# Fitting an antibody to a Desulfitobacterium regulator

How does an antibody grip a surface that mixes arginines, glutamates, small hydrophobic patches and exposed backbone? Each needs a different partner, and burying a polar group without one costs energy. That is the problem posed by this largely helical site on a putative transcriptional regulator from Desulfitobacterium.

Target sequence: MREDNNLREWRLANGMTLQELAARTGLKTSYLSQLESGLRKGTPNTWIKIAKELKVPAKTFFSDEIKEARALYGCSV

Starting antibody Fv: VH: QVQLVQSGAEVKKPGASVKVSCKASGYTFTRSIIHWVRQAPGQGLEWMGYINLFMGNTKYNEKFKGKATMTSDTSASTAYMELSSLRSDDTAVYYCARENFTTGASDYWGQGTTVTVSS VL: DIVMTQSPSTLSASVGDRVTITCKASQSILNELAWYQQKPGKAPKLLISDASRLQSGVPSRFSGSGSGTEFTLTISSLQPDDFATYFCQQYYSSPLTFGQGTKLEIK

Co-folded model of the target and the binder:
């Protein structure tokens, strides 16, 4: 089952292809695709880079399904 | 019942310009991207670019920079594409197509607008 | 630009046949590929997105597979309504590009 982090939705809302976001963030397209599908969790630093290029707060990409995940991802906001 | 309705067929002389409209209904217009795609007679499909109604920016296939201008009227839920300095090889059917923010594909298309450029 | 090459260019088949159309990308596009159906005088209609995701309202006899550089569209039991031209399209990289099309004809 795909984890819903909304990365794909926000990337598409910015009109970006995978290659364009990869170029802007310095990340590989395969890694970004894996983040979008939930195959990879990503790191706080990775989400900060992505959020900056998508012009959204980093907390945008934390899963709402992690009810007890404390503020591990939020500490990078 | 997402629907994109385009303006009617146009016959133009070389050197003229044409503005094609694409009126959207059945969804939130400003939460989408409108792509423009052309199809010359008997030919395949060619991506021309898009207007992003959410972010307000445009992106053009380099082939059509300077030829095509994509705009919108948000209050009329309408996207426009203007072609300038028409030549006979601009004769084609021009489609608008919606991309929502869940796939990278165009899920709804206008009926097409035939532009014929003849001397 | 990423070149999308379809094969065959024309395919003759009978109602009830299983049909496969292939699309090859000039470089990896991961799974960022769509399939469209177009009938004469009509706009394209989205069938498949993300290589294998069936669009809502599209019959389940249509399926897509592949990743990277090679992709297929399969119609498991051809119906009269399926005679049309089919296009693949990549959206991995700008400019977005289409295959040249595959015309599916009645034998």
């Amino acid at each position: 089952m795909r984890e819903d982090n909304n990365l794909r939705e926000w990337r598409l809302a910015n009109g970006m292809t995978l290659q364009e976001l990869a170029a802007r963030t310095g990340l590989k397209t395969s890694y970004l695709s894996q983040l979008e599908s939930g195959l990879r969790k990503g790191t706080p630093n990775t989400w900060i880079k992505i959020a900056k290029e998508l012009k959204v707060p980093a907390k945008t990409f934390f899963s709402d399904e992690i009810k007890e995940a404390r503020a591990l991802y939020g500490c990078s906001v | 019942q997402v629907q994109l309705v385009q303006s009617g067929a146009e016959v133009k002389k070389p050197g003229a310009s044409v503005k094609v409209s694409c009126k959207a209904s059945g969804y939130t217009f400003t939460r989408s991207i409108i792509h423009w795609v052309r199809q010359a007679p008997g030919q395949g499909l060619e991506w021309m670019g898009y207007i992003n109604l959410f972010m307000g920016n445009t992106k053009y296939n380099e082939k059509f920079k300077g030829k095509a201008t994509m705009t919108s009227d948000t209050s009329a839920s309408t996207a426009y594409m203007e072609l300038s300095s028409l030549r006979s090889d601009d004769t084609a059917v021009y489609y608008c197509a919606r991309e929502n923010f869940t796939t990278g594909a165009s899920d709804y298309w206008g009926q097409g607008t035939t532009v014929t450029v003849s001397s | 630009d990423i070149v999308m090459t379809q094969s065959p260019s024309t395919l003759s088949a009978s109602v009830g046949d299983r049909v496969t159309i292939t699309c090859k990308a000039s470089q990896s596009i991961l799974n960022e590929l769509a399939w469209y159906q177009q009938k004469p005088g009509k706009a394209p209609k989205l069938l498949i997105s993300d290589a294998s995701r069936l669009q809502s309202g599209v019959p389940s006899r249509f399926s897509g597979s592949g990743s990277g550089t090679e992709f297929t569209l399969t119609i498991s039991s051809l119906q009269p309504d399926d005679f049309a031209t089919y296009f693949c399209q990549q959206y991995y990289s700008s400019p977005l590009t289409f295959g040249q099309g595959t015309k599916l004809e009645i034998k």

Every structure and outcome here is computed, with nothing measured at the bench. Binder residues are marked VH or VL and numbered sequentially along each chain. Each trial modifies the baseline, meaning the best design so far.

## 1. VH T102→I + VL E32→W + VL S94→Y

Would these changes hurt how the binder sticks? Yes, they are predicted to hurt badly. In the baseline, VL E32 forms salt bridges with target R8 and R11 and rests against target L18, while VH T102 and VL S94 only graze the surface.

The variant has no reliable docking position. Tryptophan cannot balance the arginines' charge, a plausible cause, though the other changes may contribute. The baseline stays.

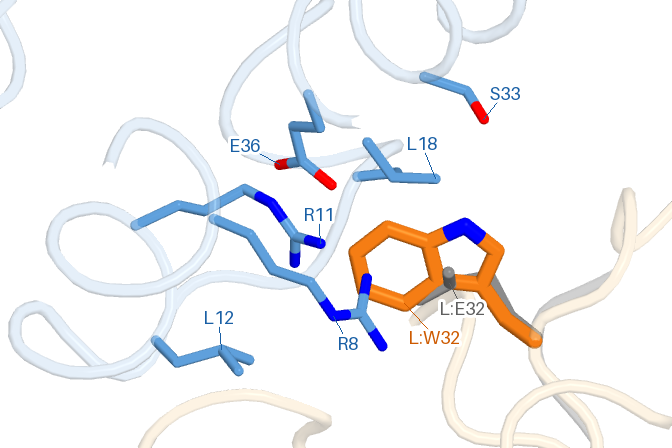
VL E32→W overlaid on the baseline pose near target R8, R11 and L18, with the old side chain gray, the new one orange and target residues blue. In every panel, a dashed line is a polar contact in that particular model; the text goes by what most predictions agree on, which may be fewer bonds.

## 2. VH Y50→E + VH M55→Y

Would you expect this pair to help engagement? No, it is expected to hinder it severely. VH Y50 lies against target G15 and hydrogen-bonds to its backbone, while VH M55 touches target N14.

The shorter, charged glutamate may be a poor substitute for tyrosine beside that loop. With no convincing complex to inspect, neither change can be singled out, and both are dropped.

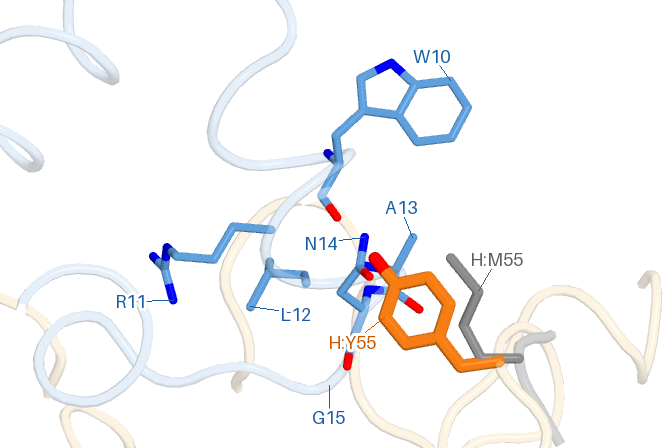
VH M55→Y superimposed on the baseline pose near target A13, N14 and G15.

## 3. VH T102→S + VL E32→N + VL R53→S

A quick check on this trio: gain, loss or wash? A large predicted loss, so the baseline stands. VH T102 makes only glancing contact, and VL R53 has no lasting partner.

That points suspicion at VL position 32. Asparagine is polar but shorter than glutamate and neutral, so it cannot preserve the salt bridges. The variant's placement becomes uncertain.

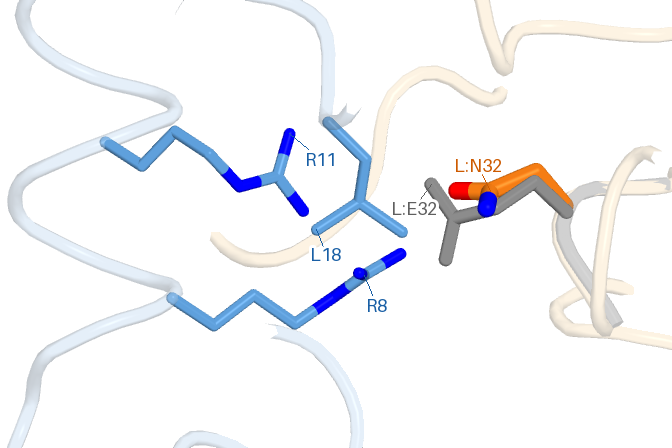
VL E32→N overlaid on the baseline pose beside target R8, R11 and L18.

## 4. VL L30→A + VL E32→Q

Would these changes weaken binding? Yes, the prediction is far worse, and both are discarded. Glutamine keeps glutamate's size without its charge, yet no dependable complex emerges.

This suggests that the target arginines need an acid. However, alanine also trims away the side chain that VL L30 rests on target T29, so charge is not tested alone.

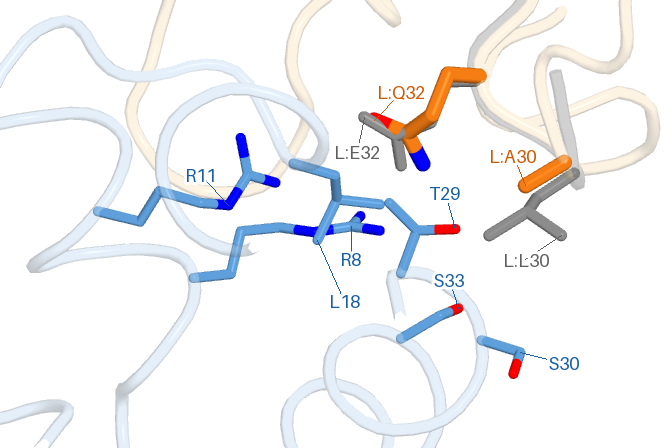
VL E32→Q and VL L30→A with target R8, R11, L18 and T29.

## 5. VH M55→W + VH T102→M + VL L30→M

Should this set help the binder engage? No, modelled engagement falls sharply. VH M55 and VL L30 normally sit against target N14 and T29 respectively, and VH T102 skims target R8 and L12.

A bulky ring or differently shaped hydrophobic chains may disturb that fit, but without a trustworthy pose the cause is unresolved. Nothing carries forward.

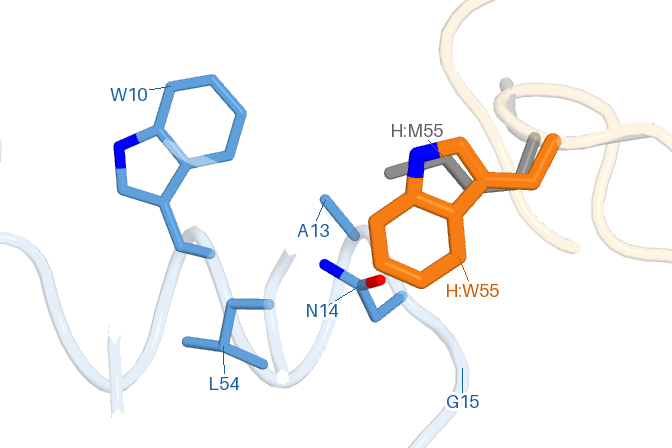
VH M55→W placed on the baseline pose near target W10, N14 and L54.

## 6. VL E32→R + VL S93→M

Is this a gain, a loss or a wash? A heavy computed loss, leaving the baseline in place. Arginine puts positive charge where VL E32 paired with target R8 and R11, so repulsion is a reasonable explanation for the lack of a settled pose. Replacing VL S93, which touches target Q19, could add to the damage.

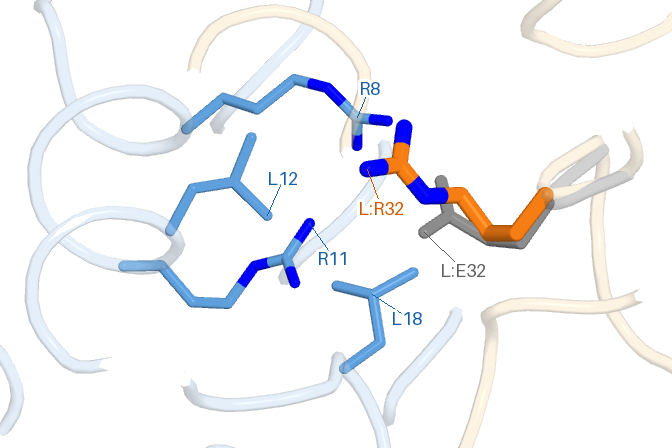
VL E32→R superimposed on the baseline pose beside target R8 and R11.

## 7. VH N52→F + VH M55→H + VL L30→F

Would these rings hurt the binder's grip? Yes, they are predicted to hurt greatly, and none is kept. VH N52 hydrogen-bonds to the backbone of target A13, which a phenylalanine side chain cannot do.

The other rings replace flexible chains against target N14 and T29. Any of these changes could explain why the variant cannot be placed reliably.

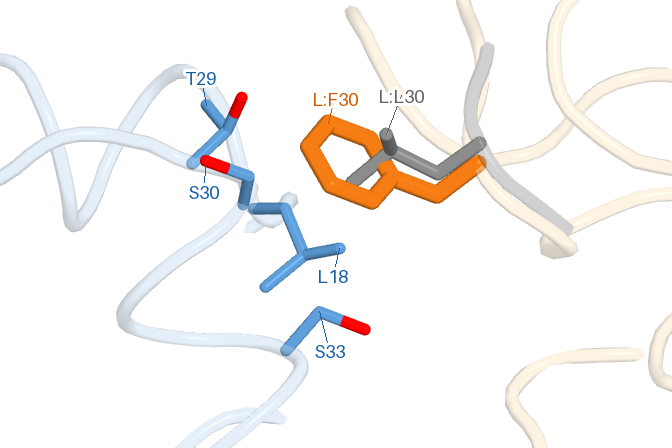
VL L30→F overlaid on the baseline pose near target T29, S30 and S33.

## 8. VH M55→R

Would you expect arginine to help here? Yes, it is predicted to help. Methionine simply lay against target N14. Arginine keeps that contact and adds hydrogen bonds to target N14 and the backbone of target L54 and K55.

Its long stem probably stands in for methionine while its tip donates hydrogen bonds. As the only change, it earns the credit and enters the baseline.

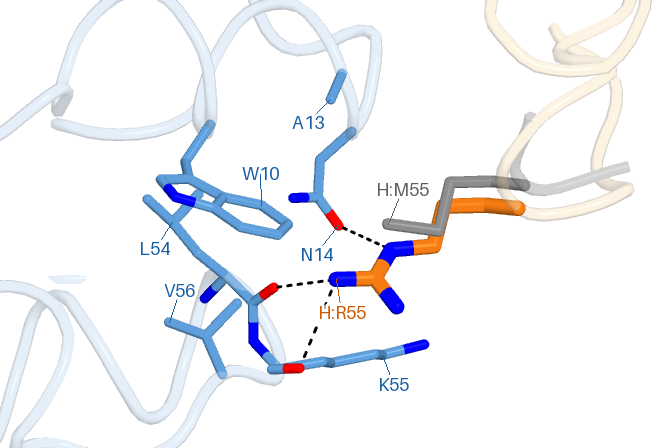
VH M55→R among target N14, L54 and K55.

## 9. VH G56→D + VH T102→R

Gain, loss or wash for this pair? A predicted gain, and both changes carry forward. In the current baseline, the backbone of VH T102 hydrogen-bonds to target R8. Arginine retains that bond and adds a salt bridge to target E9.

VH position 56 has no stable contact before or after. The new charge pair is therefore the likelier cause, though it is not isolated.

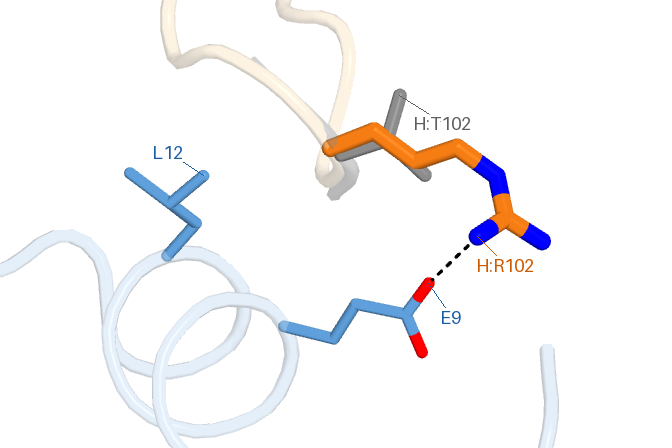
VH T102→R beside target E9 and L12.

## 10. VH N52→V + VL L30→Y

Would these changes hurt binding? Yes, a steep decline is predicted, so the baseline holds. Valine cannot supply the hydrogen bond from VH N52 to the target A13 backbone, and tyrosine may crowd target T29 where leucine fitted.

No credible pose results. Both positions also changed together in trial 7, so their effects remain entangled.

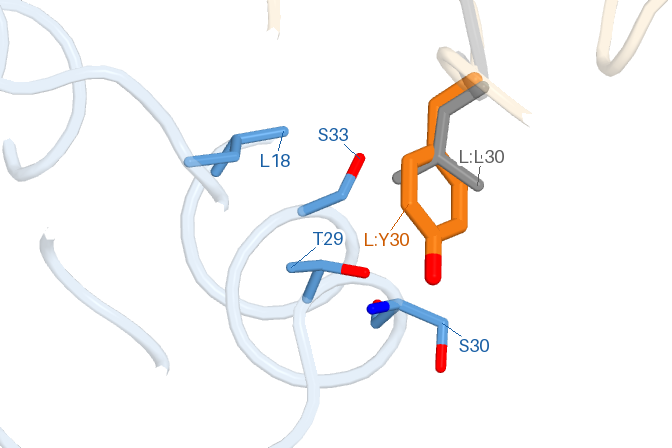
VL L30→Y placed on the baseline pose near target L18 and T29.

## 11. VH E99→N + VL R53→S + VL Y92→F

Should this combination help engagement? Yes, the prediction improves, and it becomes the baseline. VL F92 keeps tyrosine's packing against target L18, Q19 and T29, along with its backbone hydrogen bonds to target T17 and Q19. The hydrogen bond to target T29 disappears with the hydroxyl and seems dispensable.

VH position 99 still only brushes target L12, and VL position 53 remains without a steady partner. The contacts do not explain the improvement.

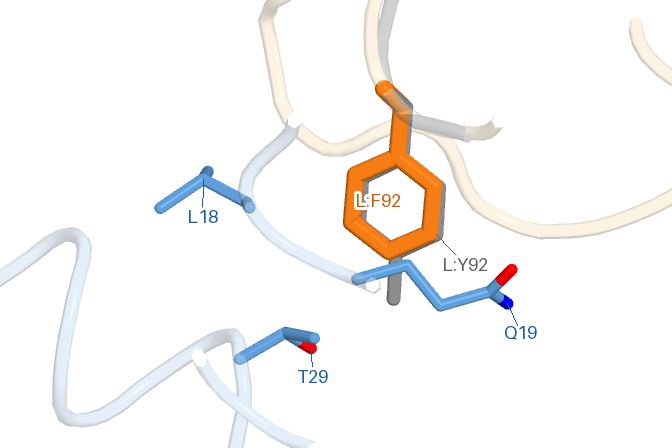
VL Y92→F with target L18, Q19 and T29.

## 12. VH T103→I + VL F92→I

Do these isoleucines bring a gain, a loss or a wash? A computed wash, so neither is adopted. VL I92 preserves the backbone bonds and the contact with target L18, but no longer packs against target Q19 and T29. VH position 103 still grazes target R8 and L12.

Elsewhere, VH R102 loses its salt bridge to target E9. The contacts leave unclear why these losses cost so little.

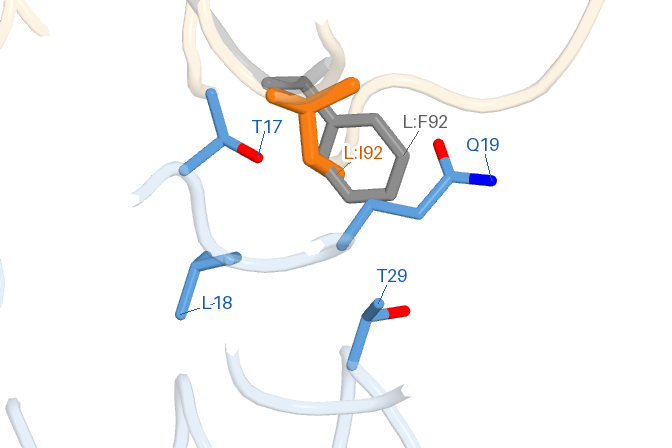
VL F92→I with target T17, L18, Q19 and T29.

## 13. VH R31→K + VH N99→A + VL Q55→E

Would this set loosen the binder's hold? No, no real effect is predicted, and the baseline stays. Lysine gives up VH R31's contact with target M1, alanine loses a faint touch on target L12, and VL position 55 has no persistent contact either way.

VH T103 gains a backbone hydrogen bond to target R8. These shifts may be minor or may cancel.

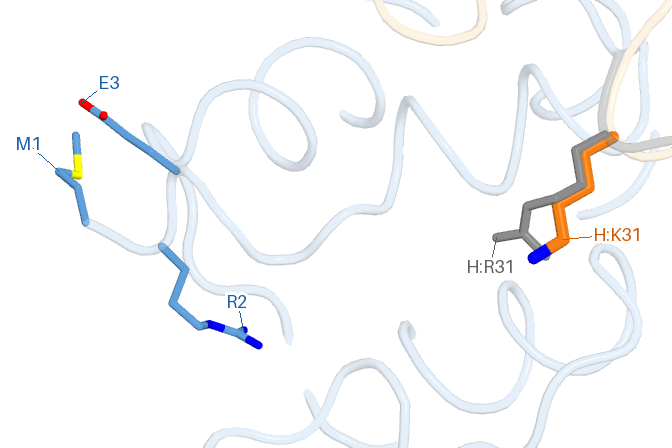
VH R31→K near target M1, R2 and E3.

## 14. VH N99→L + VL Y91→I

Would you expect these changes to help? No, modelled engagement seems unaffected, and they are not retained. Both positions remain marginal, with VH L99 near target L12 and VL I91 near target R8 and T17.

The backbones of VH R102 and VH T103 pick up hydrogen bonds to target R8, and VH R102 settles against target E9. Extra contacts evidently need not improve a prediction.

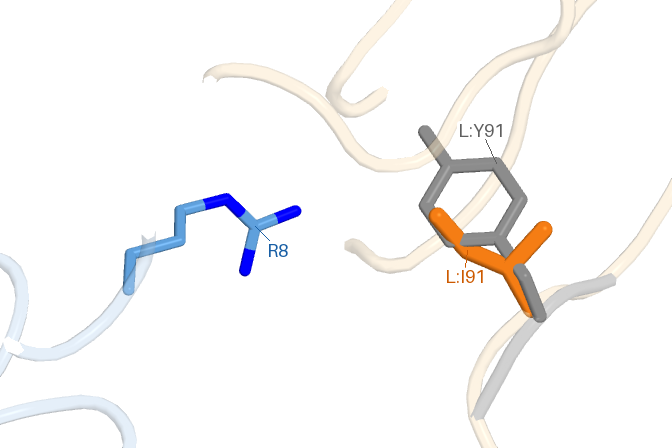
VL Y91→I beside target R8.

## 15. VH R31→K

On its own, is this lysine a gain, a loss or a wash? A predicted wash, leaving the baseline unchanged. The positive charge remains while the contact with target M1 disappears, suggesting that touching the target's N-terminus here contributes little.

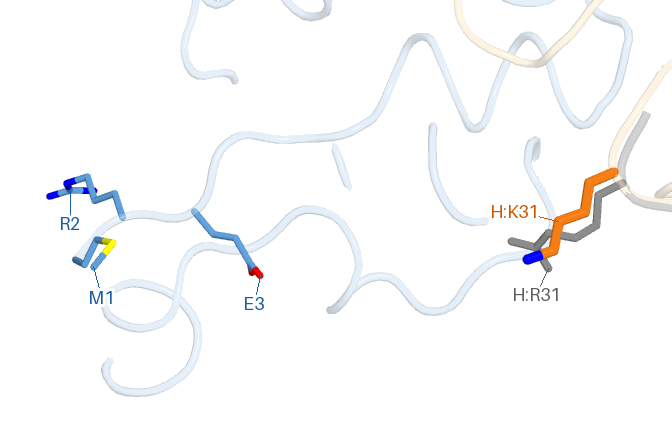
VH R31→K alongside target M1, R2 and E3.

## What this target wants

The best design comes from trial 11 and is predicted to be far better than the start, with a confidently modelled interface. It carries VH M55→R + VH G56→D + VH E99→N + VH T102→R + VL R53→S + VL Y92→F.

Final sequence: VH: QVQLVQSGAEVKKPGASVKVSCKASGYTFTRSIIHWVRQAPGQGLEWMGYINLFRDNTKYNEKFKGKATMTSDTSASTAYMELSSLRSDDTAVYYCARNNFRTGASDYWGQGTTVTVSS VL: DIVMTQSPSTLSASVGDRVTITCKASQSILNELAWYQQKPGKAPKLLISDASSLQSGVPSRFSGSGSGTEFTLTISSLQPDDFATYFCQQYFSSPLTFGQGTKLEIK

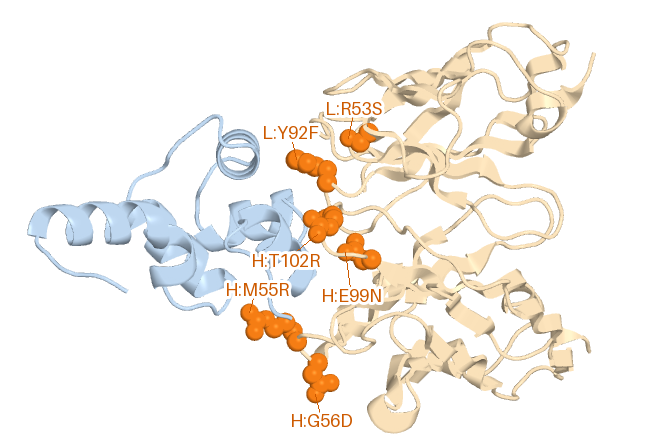
The final complex, with the target pale blue, the binder pale orange and side chains that differ from the start as orange spheres.

The predictions favor matched charges: acids at VL E32 and VL D50 facing the target's arginines, and VH K59 facing target E20. VH R102 suits target E9, although that bridge appears expendable.

They also favor hydrogen-bond donors for exposed target backbone, supplied by VH Y50, VH N52 and VH R55, the last being the only improvement traced to a single change. Hydrophobic packing comes from VH F54 and VH F101 around target A13, and VL L30 on target T29. VL position 92 bonds through its backbone and accommodates aromatic or branched hydrophobic side chains, while VH positions 31 and 99 look tolerant.

Avoid neutralizing or reversing VL E32, and be wary of replacing VH Y50, VH N52 or VL L30, or putting a ring at VH position 55. All such variants are predicted to fare far worse, though each carries other changes that may share the blame.